# Minibinder designs against the iron donor protein CyaY

Target, CyaY: MDEQEFKSRADEALQEICEAVNEAAEDYEGFEADFSSGALAVEFDAPPAKFVVSPNTPVRQVWVSAHTRSFKLDWNAEREEFVFAETNQTLLELIEWAIGKQIGREVVL

Starting binder: SVAENIQLLIAYARMAIEIIEQYLRDGTITPRDLADFLRHIANLMRKTLRELEEDIEEEERRRRRR

Predicted structure:
């Protein structure tokens, strides 16, 4: 995947997730997302936490920091998604899981 | 809060270290790619430091009020 295609796909994915998380935040309360400066942050009130999603352009990966762990997602061309190979979760599914764990409830984005 | 912003700074530092180490091991990362990425991380850290400073100042005001 060339650099420009990666940047375009990563930007689209992060924008989509930001919108989905903020829409969900209307129902679940206690968190919000902000996509600025090229990275997505999800901030939680109780318990306090911040998750980060950032493009990692040199290696063509999307990087996620959540629950004191680091997740690296690769582009899967057949699925047209960024995928975490260890669990086969898409980026959206991984963020959904991470938020649900943080707030102690099942979350659907 | 102070704790949230410190946790975020740790995450950015970890990301930067991992890419620097990979650059040193892996011949596929160019110096330009490294510099661009580190600039990206630096921008995120600056934003977070500004937020941390605001949180610290608020906590200091509360302590002075008793």
């Amino acid at each position: 995947m060339d650099e420009q295609e990666f940047k375009s796909r990563a930007d689209e994915a992060l924008q989509e997730i930001c919108e989905a998380v903020n829409e969900a935040a209307e129902d679940y309360e206690g968190f919000e997302a902000d996509f600025s400066s090229g990275a997505l942050a999800v901030e939680f009130d109780a318990p306090p936490a911040k998750f980060v999603v950032s493009p990692n352009t040199p290696v063509r990966q999307v990087w996620v920091s959540a629950h004191t762990r680091s997740f690296k997602l690769d582009w899967n061309a057949e699925r047209e998604e960024f995928v975490f190979a260890e669990t086969n979760q898409t980026l959206l599914e991984l963020i959904e899981w991470a938020i649900g764990k943080q707030i102690g409830r099942e979350v659907v984005l | 809060s102070v704790a949230e912003n410190i946790q975020l700074l740790i995450a950015y530092a970890r990301m930067a270290i991992e890419i620097i180490e990979q650059y040193l091991r892996d011949g596929t990362i160019t110096p330009r790619d490294l510099a661009d990425f580190l600039r990206h991380i630096a921008n995120l850290m600056r934003k977070t430091l500004r937020e941390l400073e605001e949180d610290i100042e608020e906590e200091e005001r509360r302590r002075r009020r008793r």

Every complex described here is a computed model, and every binding outcome is predicted from such models rather than measured.

## 1. F37→Y

Q: The binder's F37, in helix 2, rests against the target's N56 and P58. What does F37→Y do?

A: The design is a poorer predicted binder than its parent, the best design so far, which stays in place. Y37 keeps both contacts, but binder I19 loses target V59. The added hydroxyl may suit this spot less than a plain ring.

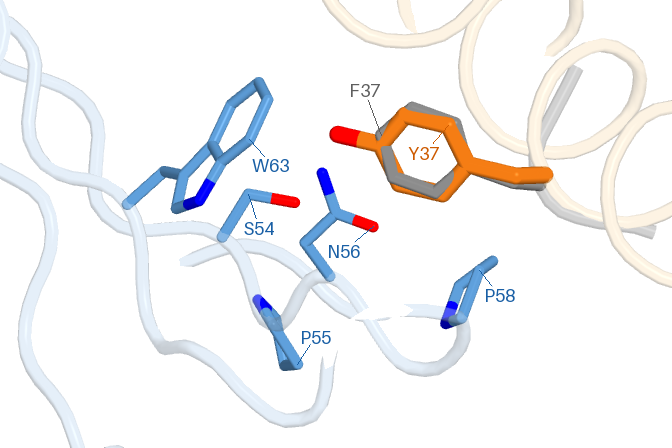
F37→Y near target N56 and P58, with the old side chain gray, the new one orange and target residues blue. These views use one predicted model apiece and draw its polar contacts as dashes; the text follows the consensus of the predictions, so the two can differ.

## 2. L44→Y

Q: In helix 2, binder L44 lies against target S37 and A39. How does L44→Y fare?

A: It is inferior by the score and is dropped. The model cannot place the binder reliably, so new contacts are unknown. Tyrosine may be too bulky to sit against these small residues.

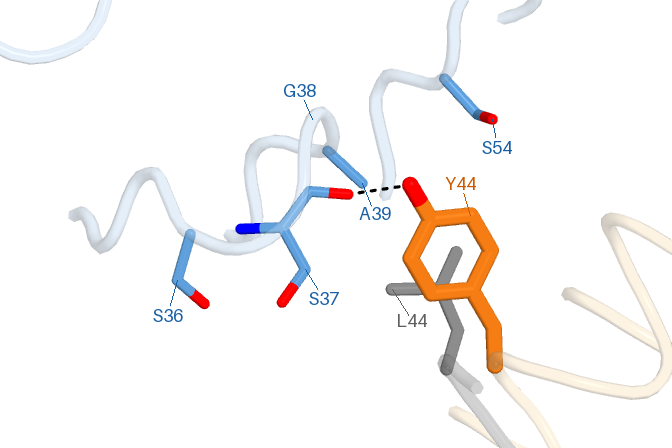
L44→Y beside target S37, G38 and A39.

## 3. F37→S

Q: What happens when F37→S replaces the binder ring that touches target N56 and P58?

A: A poorer predicted binder results, and F37 stays. No dependable binding arrangement emerges. Serine probably lacks the nonpolar surface needed to cover the proline.

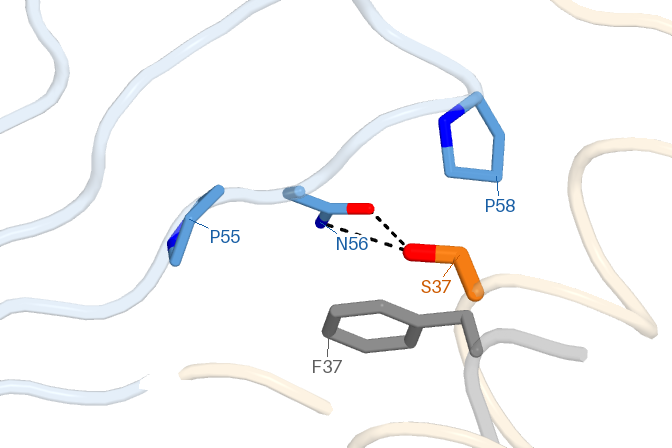
F37→S with target P55, N56 and P58.

## 4. H40→Y

Q: Binder H40, in helix 2, touches target G38 and hydrogen-bonds to S54. What follows from H40→Y?

A: By the score, the design is inferior, so H40 remains. Y40 hydrogen-bonds to target S54 and the G38 backbone. Binder I29 shifts from target P58 to V59, which binder I19 loses, suggesting that the longer ring disturbs packing elsewhere.

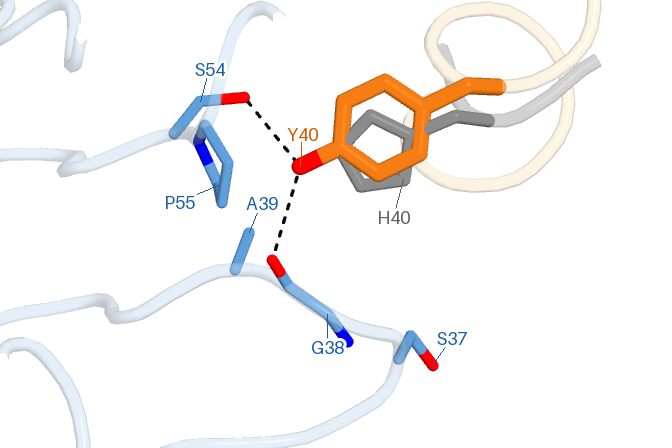
H40→Y near target G38 and S54.

## 5. T30→S

Q: T30, in the binder's connecting loop, has no lasting contact with the target. Does T30→S matter?

A: Predicted binding is about the same, and the parent stands. S30 also lacks a steady partner, so the lost methyl group probably contributes little.

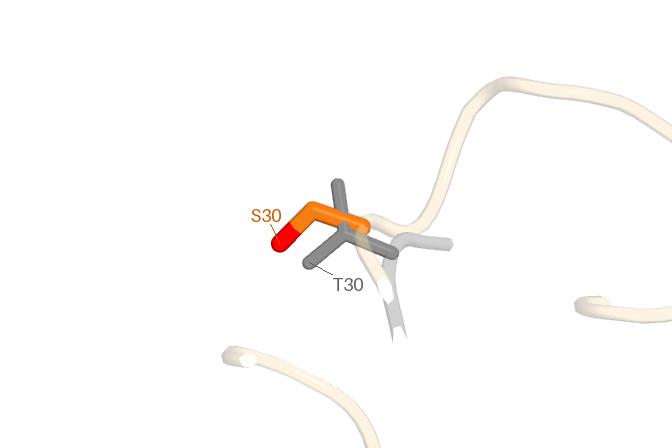
T30→S, with no target residue close enough to draw.

## 6. L44→Q

Q: L44→Q puts an amide where the binder's leucine meets target S37 and A39. What is the effect?

A: This is a poorer predicted binder and is set aside. Q44 touches target A39 and hydrogen-bonds to the S37 backbone, while target V59 trades binder I19 for I29. The new bond may not repay the cost of drawing an amide out of water.

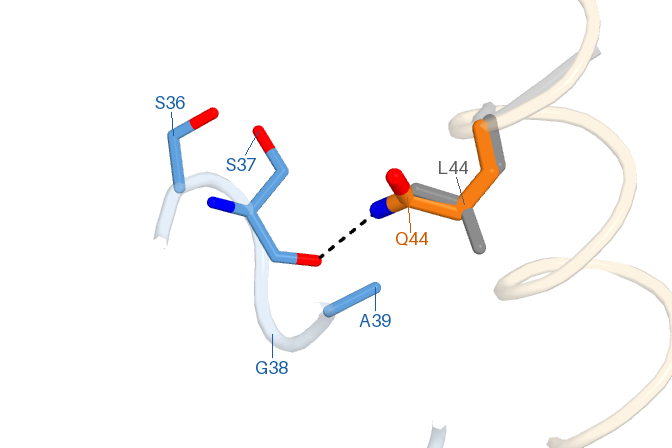
L44→Q beside target S37 and A39.

## 7. D33→W

Q: Binder D33, in helix 2, touches target P58 and sits near the like-charged E3. How does D33→W compare?

A: It is a far poorer predicted binder, and D33 is retained. The modeled placement is too uncertain to give contacts. The large indole plausibly crowds the site, outweighing any relief from charge repulsion.

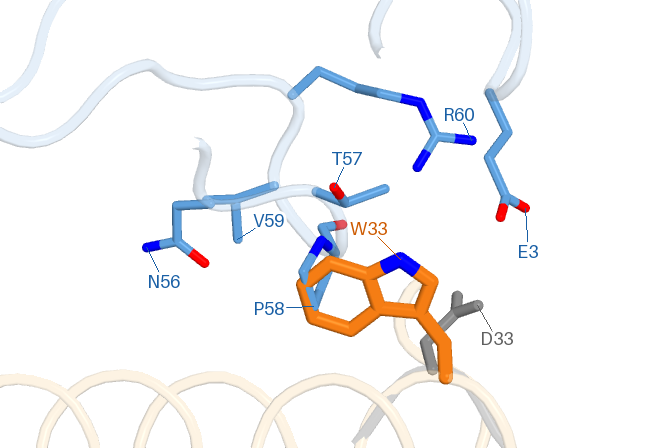
D33→W laid onto the parent's pose, near target E3 and P58.

## 8. Y12→Q

Q: In helix 1, binder Y12 leans on target V52. What comes of Y12→Q?

A: The design is inferior by the score, leaving the parent unchanged. The binder finds no well-defined position. A flexible amide likely covers the nonpolar valine less well than an aromatic ring.

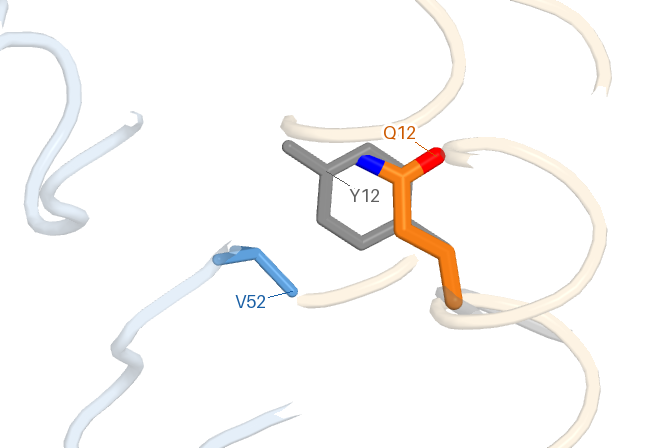
Y12→Q next to target V52.

## 9. E4→Q

Q: Binder E4, in helix 1, touches target P48 and A49, hydrogen-bonds to the A49 backbone and lies near the negative E43. What does E4→Q change?

A: The design is about level by the score and is not kept. Q4 touches target E43, P48, A49 and K50 and hydrogen-bonds to the F44 backbone, while binder I19 loses target V59. Removing the charge seems insufficient by itself.

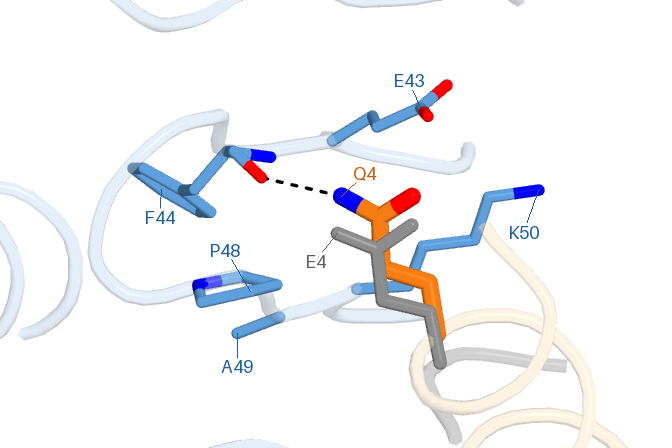
E4→Q among target E43, F44, P48, A49 and K50.

## 10. L44→E

Q: What if L44→E places an acid where the binder contacts target S37 and A39?

A: Predicted binding is poorer, so leucine stays. E44 instead touches target G38 and hydrogen-bonds to its backbone. Binder E4 loses its bond to target A49, and binder I19 its contact with V59. As with glutamine, a polar group seems a weak substitute for leucine's nonpolar fit.

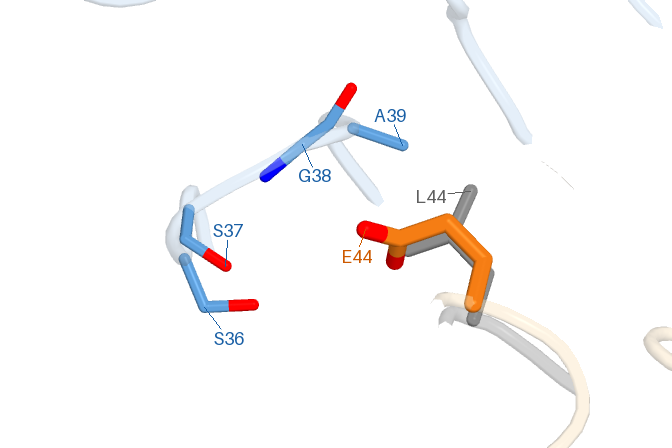
L44→E beside target S37, G38 and A39.

## 11. I19→T

Q: Binder I19, in helix 1, sits against target N56 and V59. How does I19→T fare?

A: The design is a better predicted binder and becomes the parent. T19 hydrogen-bonds to target N56, binder Q22 now touches target V59, and binder I29 loses target P58. A small hydroxyl-bearing side chain probably matches the asparagine's amide better than a hydrocarbon does.

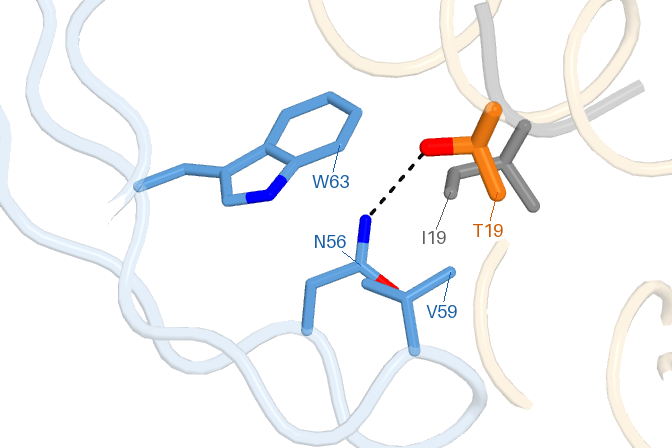
I19→T with target N56, V59 and W63.

## 12. E4→V

Q: In this parent, binder E4 touches target P48, A49, K50 and the like-charged E43. What does E4→V do?

A: It is superior by the score and is carried forward with T19. V4 keeps the contacts with target P48, A49 and K50. Binder I29 regains target P58, while binder N5 loses its hydrogen bond to target K50. Since neutral glutamine makes little difference in the earlier parent, valine's compact nonpolar shape likely matters beyond the removal of charge.

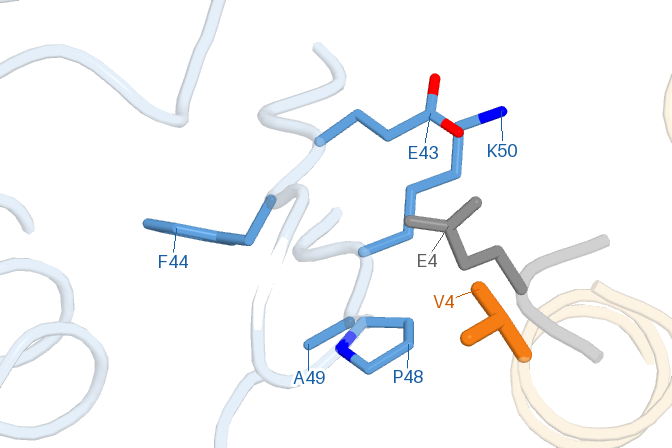
E4→V among target E43, P48, A49 and K50.

## 13. R66→Q

Q: R66, at the binder's C-terminus, has no steady target partner. What is the effect of R66→Q?

A: The design is neither a better nor a poorer predicted binder, and R66 stays. Q66 makes no lasting contact either, apparently lying too far away to matter.

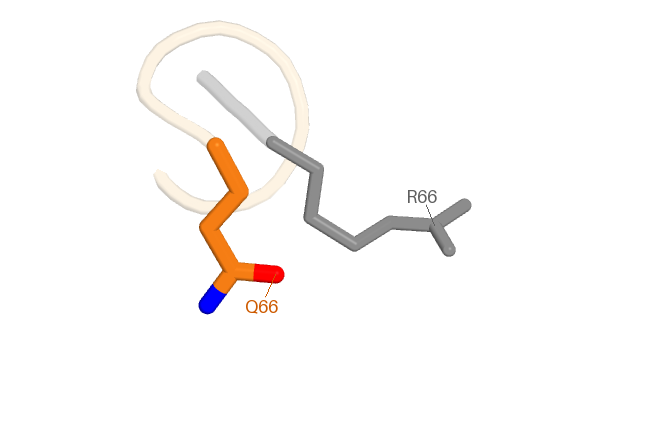
R66→Q, with no target residue within drawing range.

## 14. T28→S

Q: The binder's loop residue T28 makes no consistent target contact. How does T28→S compare?

A: It roughly ties the parent by the score and is not adopted. S28 is likewise unengaged, which probably explains the tie.

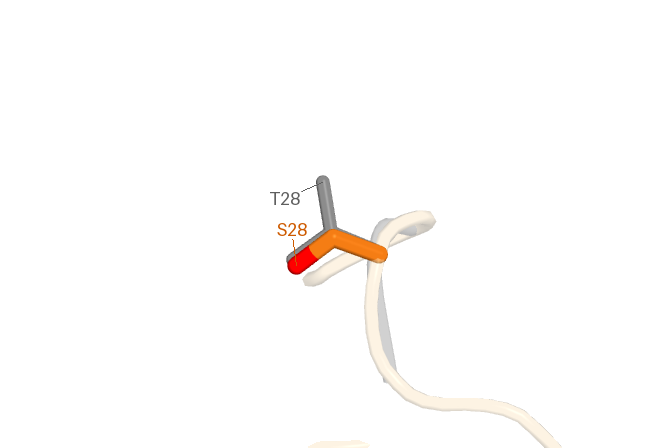
T28→S, with no target residue near enough to show.

## 15. L8→V

Q: Binder L8, in helix 1, lies against K50 and V52 on a target strand. What follows from L8→V?

A: A better predicted binder results, and V8 joins V4 and T19 in the parent. V8 keeps both contacts, and binder L44 recovers a contact with target S37 that the preceding parent lacks. The shorter side chain may let the helices settle more snugly.

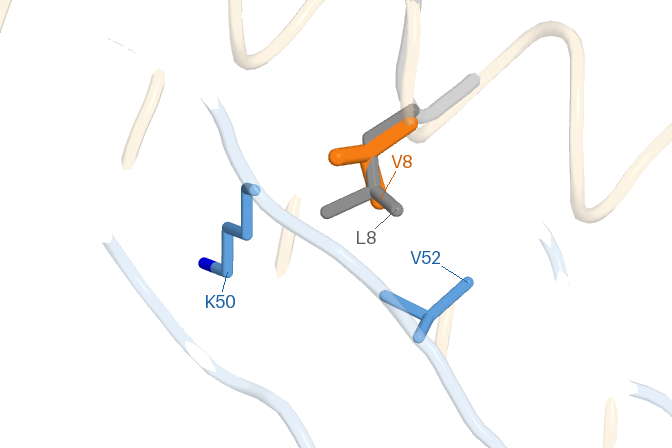
L8→V against target K50 and V52.

## 16. D33→I

Q: D33→I replaces the binder's acid beside target E3 and P58. What happens?

A: Predicted binding hardly changes, and D33 remains. I33 touches both residues, binder T19 gains target P58, and binder L44 loses target S37. These shifts may cancel. The tolerance of isoleucine suggests that tryptophan's problem is bulk rather than loss of the acid.

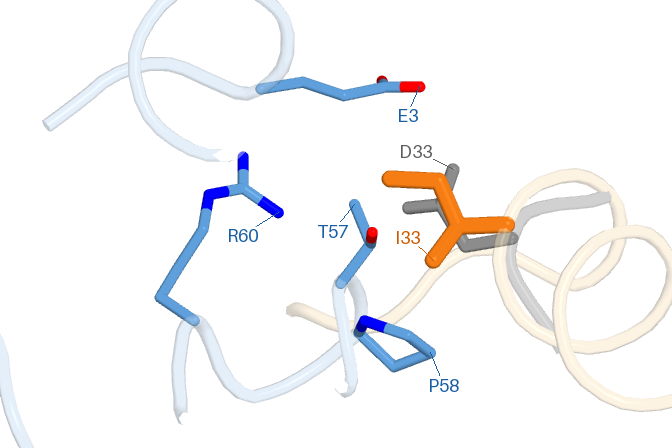
D33→I near target E3 and P58.

## 17. A11→L

Q: Binder A11, in helix 1, only grazes target V52 and S65. What does A11→L do?

A: The design is far inferior by the score and is discarded. L11 makes fuller contact with both residues, which does not itself explain the drop. The larger side chain may wedge the helix away from the target's sheet.

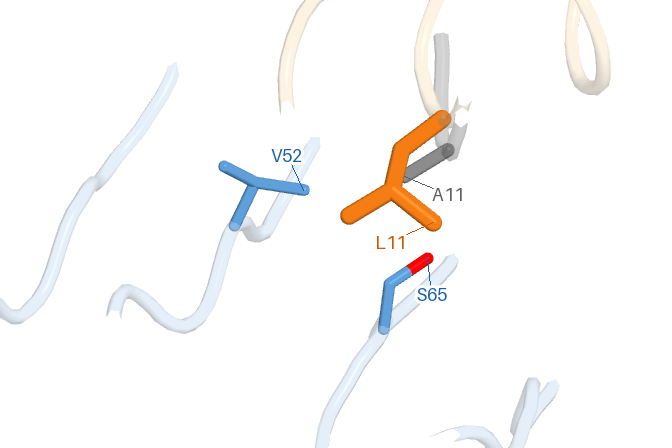
A11→L with target V52 and S65.

## 18. Q22→R

Q: Binder Q22, in helix 1, touches target V59. How does Q22→R fare?

A: It is a comparable predicted binder, so the parent stands. R22 keeps target V59 and hydrogen-bonds to Q61, but approaches the target's positive K72. Repulsion may offset the new bond.

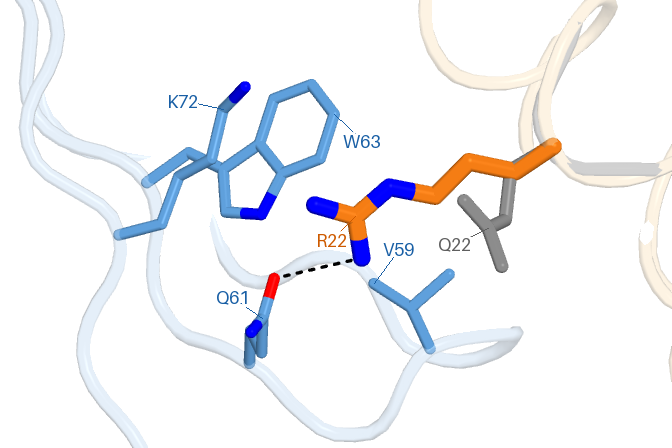
Q22→R near target V59, Q61 and K72.

## 19. R66→Q

Q: Binder R66 still has no steady target contact. What does R66→Q do in the parent carrying V8?

A: The two are about equal by the score, and the mutation is not kept. Q66 again finds no partner, consistent with a tail outside the interface.

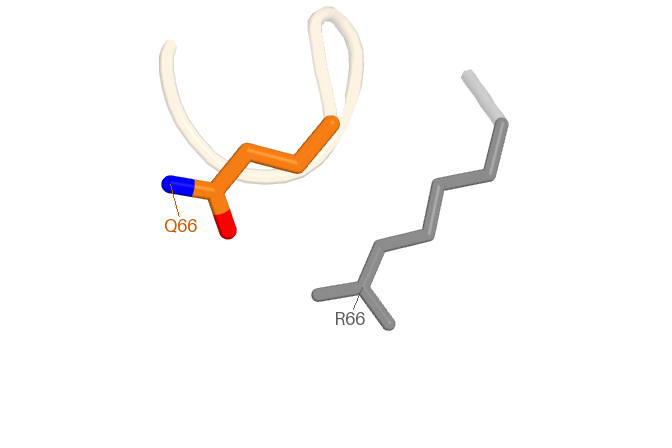
R66→Q, with the parent laid onto the new pose and no target residue close enough to draw.

## The best design and what the predictions favor

Design 15, carrying E4→V + L8→V + I19→T, is the best overall. It is a far better predicted binder than the start, with a confidently modeled interface.

Its sequence: SVAVNIQVLIAYARMAIETIEQYLRDGTITPRDLADFLRHIANLMRKTLRELEEDIEEEERRRRRR

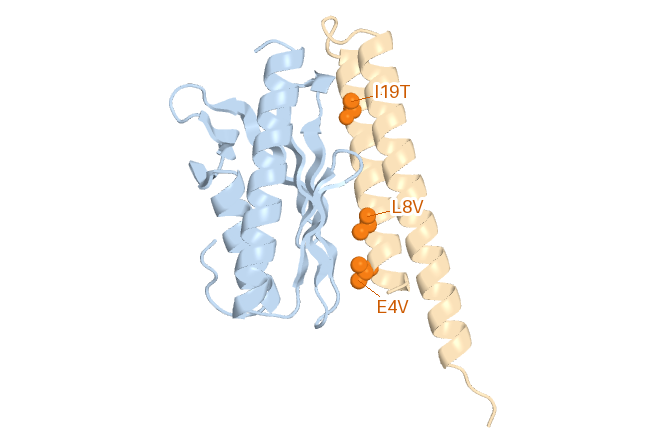
The whole final complex, with the target pale blue, the binder pale orange and the side chains changed by E4→V + L8→V + I19→T as orange spheres.

On binder helix 1, the predictions favor compact nonpolar side chains at positions 4 and 8, facing the target's P48 to V52 stretch. They also favor a small residue at 11, an aromatic ring at 12 over target V52, and a small hydrogen-bonding residue at 19 for target N56. On helix 2, they prefer phenylalanine at 37 against target N56 and P58, histidine at 40 by target S54, and leucine at 44 against target S37 and A39.

Other modeled contacts are untested by mutation. Binder M15 and E18 touch target W63, and binder I29 touches target P58. Binder E18, K47 and E51 form salt bridges with target K72, D34 and K50, respectively.

The predictions argue most strongly against leucine at binder position 11 and tryptophan at 33, probably because of their bulk. They also disfavor polar replacements at 37 and 44 and loss of the ring at 12. An added hydrogen bond is no assurance of a predicted gain, and the mutations at 28, 30 and 66, which lack steady target contacts, change little.